# Reshaping a Nanobody Paratope on a Fructose Transporter IIA Subunit

## The surface and the starting binder

The patch covered by this binder is uneven in character. Greasy side chains on a helix sit beside a positively charged lysine, a glycine-rich loop offers exposed backbone, and polar groups line the far edge. A binder here needs hydrophobic bulk, one well-placed negative charge and several hydrogen-bonding groups, each in its own place.

The target is the IIA subunit of a bacterial (Bacillota) PTS fructose transporter, part of a system that couples sugar uptake to phosphorylation. The binder is a nanobody, a single antibody domain that makes contact mainly through three loops, CDR1, CDR2 and CDR3. Residues are numbered sequentially along each chain, not by an antibody scheme.

Target sequence: MIGIILTGHAQFASGLTSSMHLLAGEVEQYAYVDFPAGMDQYDLLEKIKQAKEQLSDCKEWILLTDIVGGTPFKMSVLYSMQEEHVRVLTGTSLPLLLQMVLSRSTIKNTDELIQSSIKEAAGSMVEFHAKDYQ

Starting nanobody sequence: QVQLQESGGGLVQPGGSLRLSCSASGSTIIDYFLGWYRQALGKQRELVANIFSDGNTGYIDSVKGRFTISRDNAKNMVYLQMNSLKPEDTAVYFCNAEYFDIGGGGRLYEYWGQGTQVTVSS

Structure prediction before any mutation:
């Protein structure tokens, strides 16, 4: 199973995790790490390492981050350069997180899981047009 | 795409202060990971301080409490305030910027200034 670790500013990770649990239930090989005000970048990196170690039955991991240019993203990228089989995404939405946790039981190839999940998440970003229902 | 130009270096006595400035042009720095590095004669270039676009900062142990990195996104500037300077701080100081171009296939671009000399001597 591909491990998933979610990290982001403030309660981004814990907040999305709470929504994911409501919609998908409890999931295995999943962790989250919040980045609150006052935490330094190396404390965050250590918490990300610890989260990966908790997912020790995995051979591949995906780090989901909130925004490009942020410390969660930068520290995740730094970690991925030190560790093989660690992949990093940014711009995480609840649809992306749901697609990842629900599809990894059937999609075992990490590249395929990433590409299909990004596509599904991007497709969920639409404007409702009342004209379409008349 | 971004060009970096350092200024503010010079000769200062031990215990003195200097403020380094890095002017960026060609692109806004708001989404960049920014840093100051230094290279002493005969040594490898080393990180001194960094500041990310979310405002988070990091310092090497030898400068903690003495140096402060800051950024002014509106002016496209990066600063390094150096207080309580020591002879071992003598080096060429370089401004650095990193950009992850997620629209261009996730490439990392790295940009450097030409450096400014800081000399701490009695």
């Amino acid at each position: 199973m591909i491990g998933i670790i979610l990290t982001g500013h403030a309660q981004f990770a814990s907040g999305l995790t709470s929504s994911m649990h409501l919609l998908a239930g409890e999931v295995e090989q999943y962790a989250y790490v919040d980045f609150p005000a006052g935490m330094d970048q190396y404390d965050l990196l250590e918490k990300i390492k610890q989260a990966k170690e908790q997912l020790s039955d995995c051979k591949e991991w995906i780090l989901l981050t909130d925004i490009v240019g942020g410390t969660p993203f930068k520290m995740s990228v730094l970690y991925s350069m030190q560790e093989e089989h660690v992949r990093v995404l940014t711009g995480t939405s609840l649809p992306l997180l749901l697609q990842m946790v629900l599809s990894r039981s059937t999609i075992k190839n990490t590249d395929e899981l990433i590409q299909s999940s990004i596509k599904e998440a991007a497709g969920s970003m639409v404007e409702f047009h009342a004209k379409d229902y008349q | 795409q971004v060009q970096l130009q350092e200024s503010g270096g010079g000769l200062v006595q031990p215990g003195g202060s200097l403020r380094l400035s890095c002017s960026a042009s060609g692109s806004t720095i708001i989404d960049y990971f920014l840093g100051w590095y230094r290279q002493a004669l005969g040594k490898q270039r080393e990180l001194v301080a960094n500041i990310f676009s979310d405002g988070n900062t990091g310092y090497i142990d030898s400068v903690k409490g003495r140096f402060t990195i800051s950024r002014d996104n509106a002016k496209n500037m990066v600063y390094l305030q150096m207080n309580s300077l020591k002879p071992e701080d003598t080096a060429v100081y370089f401004c650095n910027a990193e950009y992850f171009d997620i629209g261009g296939g996730g490439r990392l671009y790295e940009y450097w200034g030409q450096g400014t000399q800081v000399t701490v001597s009695s």

Every structure and every effect below comes from a computational model; the effects are plausible, but none has been tested in the laboratory.

On the target, Phe73, Lys74, Met75 and Val77 lie on one helix, which Thr71 begins. Val68, Gly69 and Gly70 form the loop just before it. Gln41 and Tyr42 sit on another helix, while His9, Phe35 and Thr90 belong to strands.

On the nanobody, Phe33 in CDR1 packs against target Gly69, Phe73 and Lys74. In CDR2, Phe52 covers Gln41, Thr71, Lys74 and Met75; Asn50 and Asn56 hydrogen-bond to Gln41; Ser53 meets Gly69; and Asp54 hydrogen-bonds to His9 and Thr71. In CDR3, Glu98 forms a salt bridge with Lys74, Phe100 packs on Phe73, and Ile102 packs on Val68.

Each mutant is compared with the parent sequence, meaning the best design so far. A mutation is carried forward only when its mutant becomes the new parent.

## F52I

The F52I mutation, in CDR2, is predicted to impair binding. In the parent sequence, Phe52 lies across target Gln41, Thr71, Lys74 and Met75. The model does not place Ile52 reliably, so its new contacts cannot be listed. Isoleucine is smaller and lacks an aromatic ring, so it probably covers this broad patch less well. The parent sequence keeps Phe52.

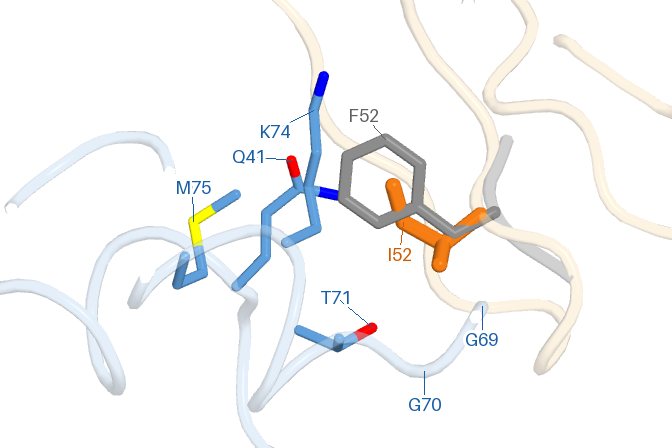
F52I in close-up, with the old side chain in gray, the new one in orange, and target residues Gln41, Gly69, Gly70, Thr71, Lys74 and Met75 in blue. These views use one predicted model apiece and draw its polar contacts as dashes; the text counts only contacts that most of the models share.

## F52M, S53N and F100G

The triple mutant F52M, S53N, F100G is strongly disfavored by the calculation. It changes two neighbors in CDR2 and one residue in CDR3. In the parent, Phe52 spans the Gln41-to-Met75 patch, Ser53 hydrogen-bonds to Gly69 through both side chain and backbone, and Phe100 packs on target Phe73. None of the three replacements settles into a trustworthy position. Glycine has no side chain to set against Phe73, which may contribute, but the mutant cannot divide the predicted loss among its mutations. The parent is unchanged.

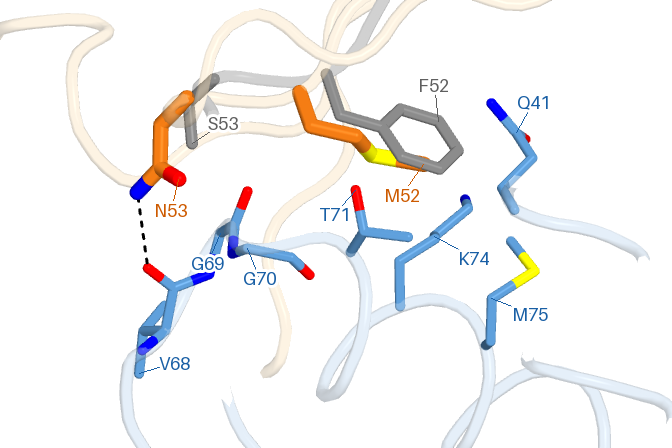
F52M and S53N in close-up, with target residues Gln41, Val68, Gly69, Gly70, Thr71, Lys74 and Met75.

## E98W

The E98W mutation is predicted to destabilize the complex severely. Glu98, in CDR3, carries a negative charge that forms a salt bridge with target Lys74. Tryptophan is large and uncharged, so it cannot replace that ionic pairing, and the model finds no dependable placement for it. Because this mutation stands alone, the predicted loss belongs to position 98; the missing charge is the likeliest reason. Glu98 remains in the parent.

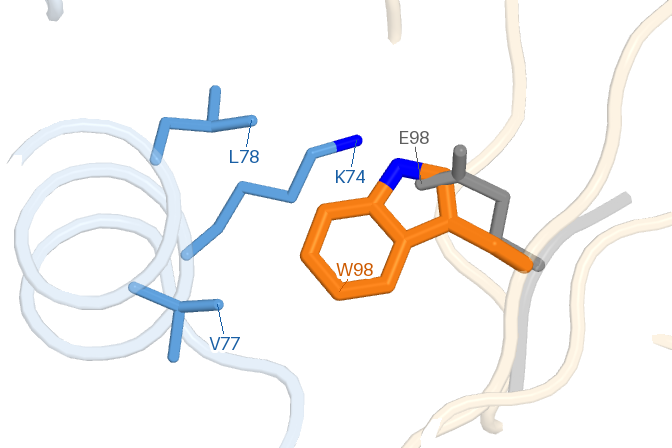
E98W in close-up, with target residues Lys74, Val77 and Leu78.

## F33H, N50Q, D54Y and G58N

Combining F33H, N50Q, D54Y and G58N is predicted to impair binding by a wide margin. The parent's Phe33 packs on Gly69, Phe73 and Lys74. Asn50 hydrogen-bonds to Gln41, and Asp54 hydrogen-bonds to His9 and to both the side chain and backbone of Thr71. Gly58 only grazes Gln41. The mutant's interface is too uncertain to show which contacts survive. Tyrosine at 54 removes a compact negative charge from a polar site, a plausible source of harm, yet four simultaneous mutations leave the cause open. None is carried forward.

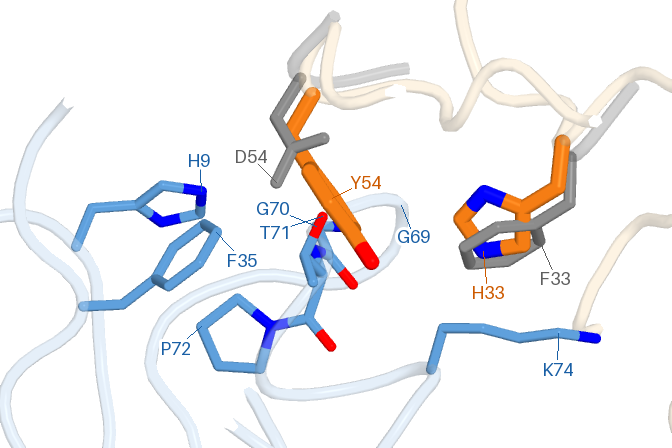
D54Y and F33H in close-up, with the mutant laid onto the earlier design's pose and target residues His9, Phe35, Gly69, Gly70, Thr71, Pro72 and Lys74.

## G106L

The G106L mutation is predicted to improve binding. Gly106, in CDR3, makes no steady contact with the target, whereas Leu106 packs on Phe73 and Thr90. The likely benefit is a hydrophobic side chain where there was none. One contact is lost elsewhere: the backbone-to-backbone hydrogen bond between Ser53 and Gly69. The calculation still favors the exchange overall, and Leu106 joins the parent sequence.

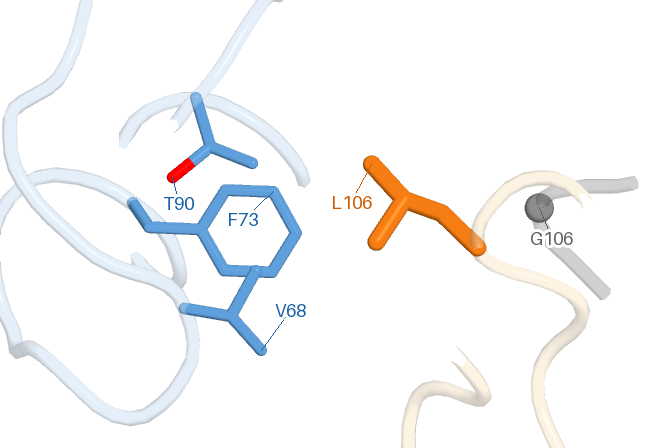
G106L in close-up, with target residues Val68, Phe73 and Thr90.

## F52L

Placed in the Leu106 parent, F52L is disfavored by the calculation. Here the replacement can be seen clearly: Leu52 still packs on target Gln41, Thr71 and Lys74, but no longer reaches Met75. Leucine is hydrophobic, so the change is mainly one of size and aromaticity. As with isoleucine, a smaller side chain without a ring seems a poorer cover for this patch. Phe52 stays.

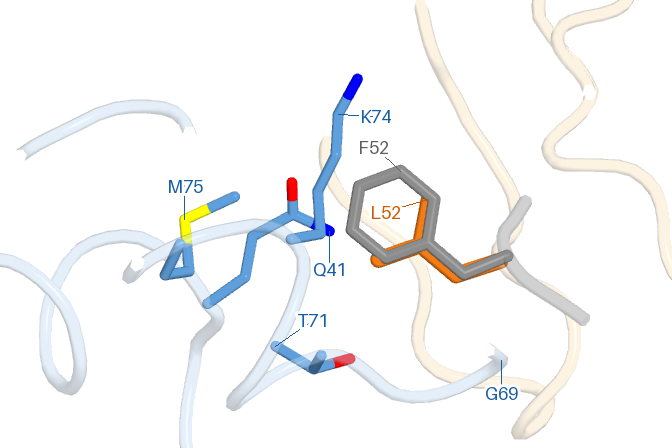
F52L in close-up, with target residues Gln41, Gly69, Thr71, Lys74 and Met75.

## F33S, F52L and G58Q

The mutant carrying F33S, F52L and G58Q is predicted to bind far less well than the parent. In that parent, Phe33 packs on Gly69 and Lys74, Phe52 covers its usual four residues, and Gly58 makes only marginal contact with Gln41. None of the new side chains is modelled with confidence. F52L alone, in this same parent, gives a smaller predicted loss, so F33S, G58Q or their combination with F52L probably adds to the damage. The parent keeps all three original residues.

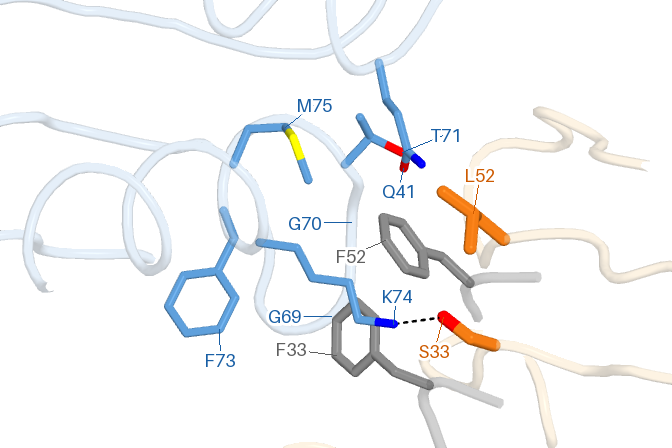
F52L and F33S in close-up, with target residues Gln41, Gly69, Gly70, Thr71, Phe73, Lys74 and Met75.

## F52K, N56R and F100I

With F52K, N56R and F100I together, the complex is predicted to be greatly destabilized. The parent's Phe52 touches Lys74 among other residues, Asn56 packs on Phe35 and Thr71 while hydrogen-bonding to Gln41, and Phe100 packs on Phe73 and Val77. The mutant has no well-defined interface to compare. Lysine at 52 would bring a positive charge toward the target's own Lys74, so repulsion may play a part, though no single mutation can be blamed. All three are dropped.

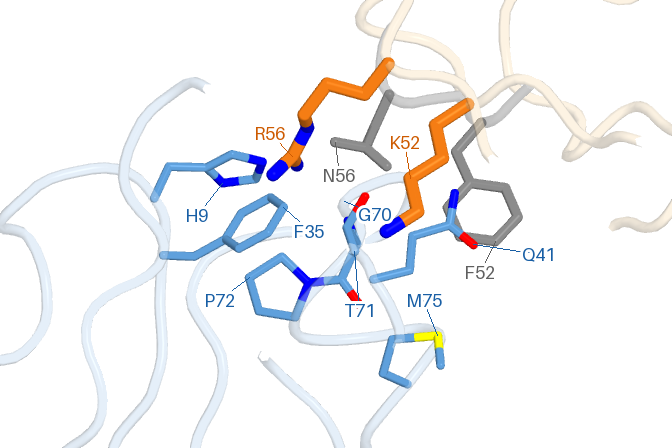
N56R and F52K in close-up, with the mutant laid onto the earlier design's pose and target residues His9, Phe35, Gln41, Gly70, Thr71, Pro72 and Met75.

## F100E

F100E, tested alone, is heavily disfavored by the calculation. Phe100 in CDR3 packs on the hydrophobic side chains of target Phe73 and Val77. Glutamate swaps an aromatic ring for a charge, and its position cannot be modelled reliably. A charged group is probably a poor partner for these two residues. The parent retains Phe100.

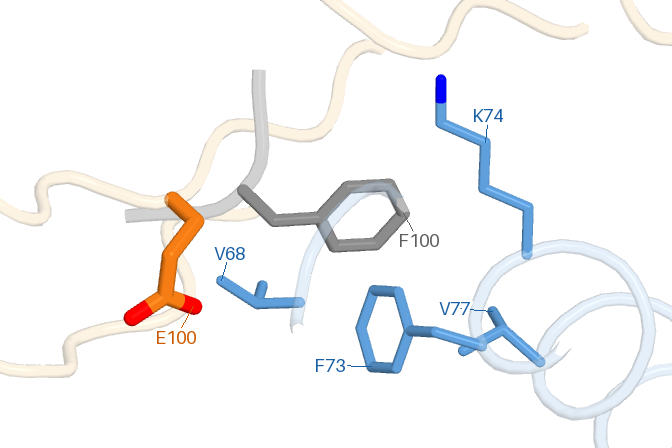
F100E in close-up, with target residues Val68, Phe73, Lys74 and Val77.

## S53P

The S53P mutation in CDR2 is predicted to stabilize the complex. Ser53 both packs on Gly69 and hydrogen-bonds to its backbone; Pro53 keeps the packing but, having no hydroxyl group, loses that hydrogen bond. Phe100 also loses its contact with Val77. On contacts alone this looks like a step backward, so the listed interactions do not explain the predicted gain. Pro53 enters the parent sequence alongside Leu106.

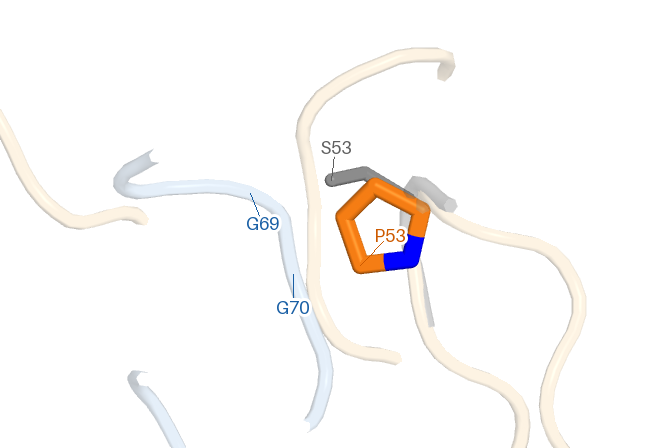
S53P in close-up, with target residues Gly69 and Gly70.

## D54S, N56Y, G58S and L106F

The quadruple mutant D54S, N56Y, G58S, L106F is predicted to impair binding drastically. In the parent, Asp54 hydrogen-bonds to His9 and Thr71 and packs around them, with a further backbone-to-backbone hydrogen bond to Gly69. Asn56 hydrogen-bonds to Gln41 and to the backbone of Met39, Leu106 packs on Phe73, and Gly58 contributes little. The mutant's contacts are unresolved. Serine is shorter than aspartate and uncharged, so it may serve His9 and Thr71 less well, but the other mutations could matter as much. The parent stands.

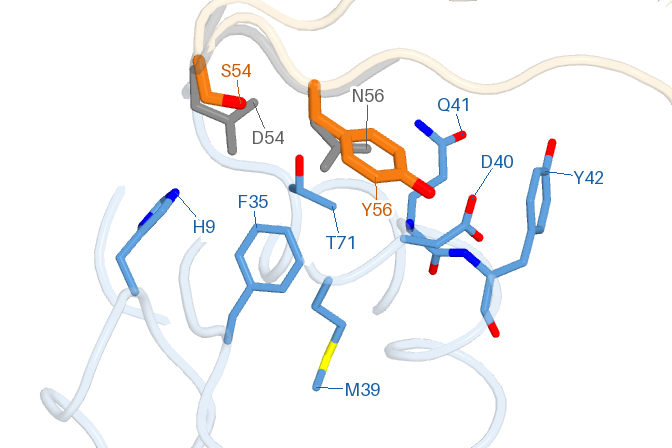
D54S and N56Y in close-up, with the mutant laid onto the earlier design's pose and target residues His9, Phe35, Met39, Asp40, Gln41, Tyr42 and Thr71.

## R107E

R107E leaves predicted binding essentially unchanged. Neither Arg107 nor Glu107, near the end of CDR3, makes a steady contact with the target, which fits the neutral result even though the charge is reversed. Phe100 regains its packing on Val77, but with no clear predicted benefit. The mutation is not carried forward from this mutant.

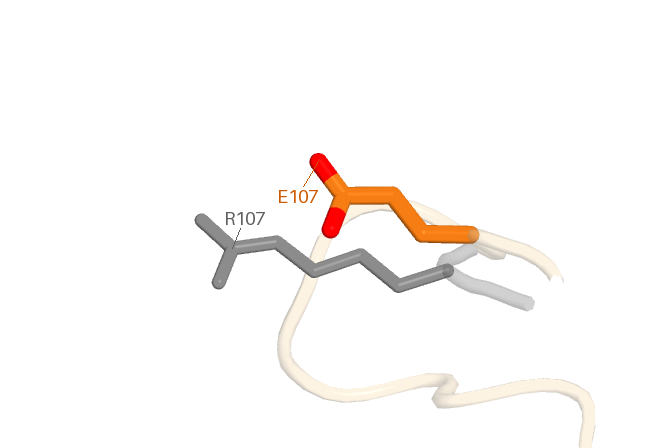
R107E in close-up, with no target residue close enough to be drawn.

## G58W, G104R and R107E

The combination of G58W, G104R and R107E is favored by the calculation over the parent. Gly58 barely meets Gln41, whereas Trp58 packs on both Gln41 and Tyr42. Arg104 and Glu107 make no steady contact. Phe100 again packs on Val77, while Asn56 loses its hydrogen bond to the backbone of Met39. The large aromatic surface of Trp58 is a plausible contributor, especially since R107E alone changes little, but G58W and G104R are never separated. All three mutations join the parent.

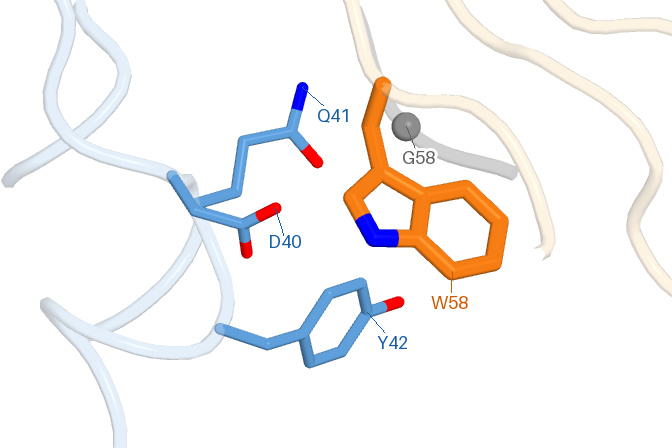
G58W in close-up, with target residues Asp40, Gln41 and Tyr42.

## I30S, N50D, I102V and G103K

The mutant with I30S, N50D, I102V and G103K is predicted to improve binding. Its direct contacts hardly change: Asp50 keeps the hydrogen bond to Gln41 made by Asn50, and Val102 keeps the packing of Ile102 on Val68. Positions 30 and 103 have no steady target contact before or after mutation. Leu106 does pack on Thr90 again, but this small difference does not identify which mutation helps. All four become part of the parent sequence.

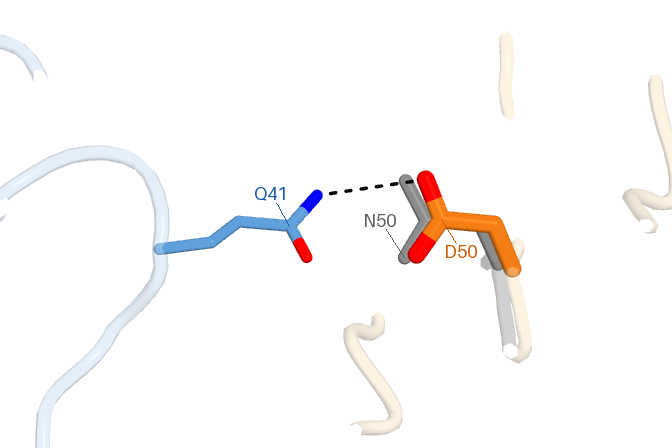
N50D in close-up, with target residue Gln41.

## F33Y, D50Q and D54E

Together, F33Y, D50Q and D54E are predicted to weaken binding severely. Two of the replacements look sound in the model. Tyr33 keeps the packing on Gly69 and Lys74 and adds hydrogen bonds to the backbone of Gly69 and Gly70, while Glu54 preserves every listed contact of Asp54. Gln50, however, loses the hydrogen bond to Gln41 and barely reaches Lys74. Around it, Phe52 no longer packs on Gln41, and Asn56 loses both its hydrogen bond to Gln41 and its packing on Thr71. The weakened grip on Gln41 is the likeliest explanation, though the mutations are not tested separately. The parent is retained.

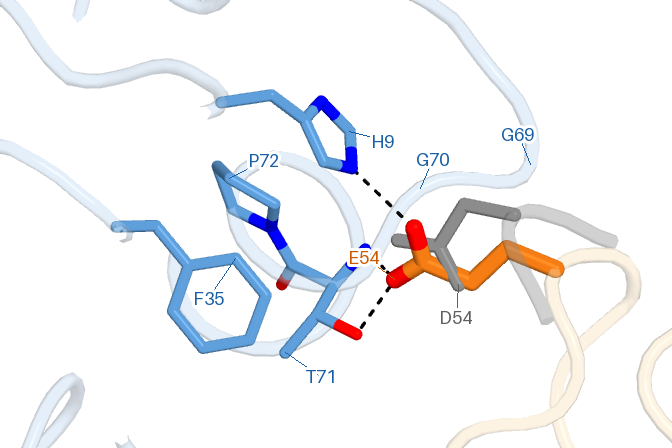
D54E in close-up, with target residues His9, Phe35, Gly69, Gly70, Thr71 and Pro72.

## The best design

The best design is therefore the parent sequence carrying I30S, N50D, S53P, G58W, I102V, G103K, G104R, G106L and R107E. Its predicted improvement over the starting nanobody is large, and its interface is modelled with confidence.

Final nanobody sequence: QVQLQESGGGLVQPGGSLRLSCSASGSTISDYFLGWYRQALGKQRELVADIFPDGNTWYIDSVKGRFTISRDNAKNMVYLQMNSLKPEDTAVYFCNAEYFDVKRGLELYEYWGQGTQVTVSS

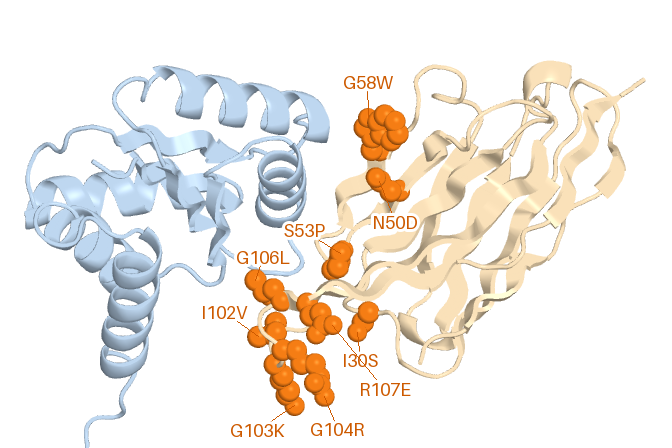
The whole final complex, with the target in pale blue, the binder in pale orange, and the side chains that differ from the start as orange spheres.

## What this surface asks of a binder

The predictions favor a hydrophobic core with polar anchors around it. At binder position 52, they favor phenylalanine over the target's Gln41, Thr71, Lys74 and Met75; isoleucine and leucine are each worse on their own. At 100, an aromatic side chain suits Phe73 and Val77, and a negative charge is strongly disfavored. Leucine at 106 adds useful packing on Phe73, and valine or isoleucine at 102 can cover Val68.

Charge matters most clearly at position 98, where glutamate pairs with Lys74 and tryptophan is a poor substitute. Aspartate at 54 serves His9 and Thr71. Glutamate can make the same contacts, so the poor prediction for its mutant cannot be pinned on that change. At 50, asparagine and aspartate both hydrogen-bond to Gln41; glutamine appears only in strongly disfavored combinations, and in the one with a readable interface that bond is gone. Asparagine at 56 supports the same region, though its replacements are never tested alone.

Near Gly69, proline at 53 is favored over serine for reasons the contacts do not reveal. Phenylalanine at 33 packs well there, but its alternatives appear only in combinations, so tyrosine remains an open question. Tryptophan at 58 is a promising partner for Gln41 and Tyr42, with the same reservation.

The predictions advise against shrinking Phe52, placing a charge at 100, or giving up the salt bridge to Lys74. They also warn against judging a mutation by its contact list alone: Pro53 loses a hydrogen bond yet is favored, while Tyr33 gains two within a mutant that is strongly disfavored.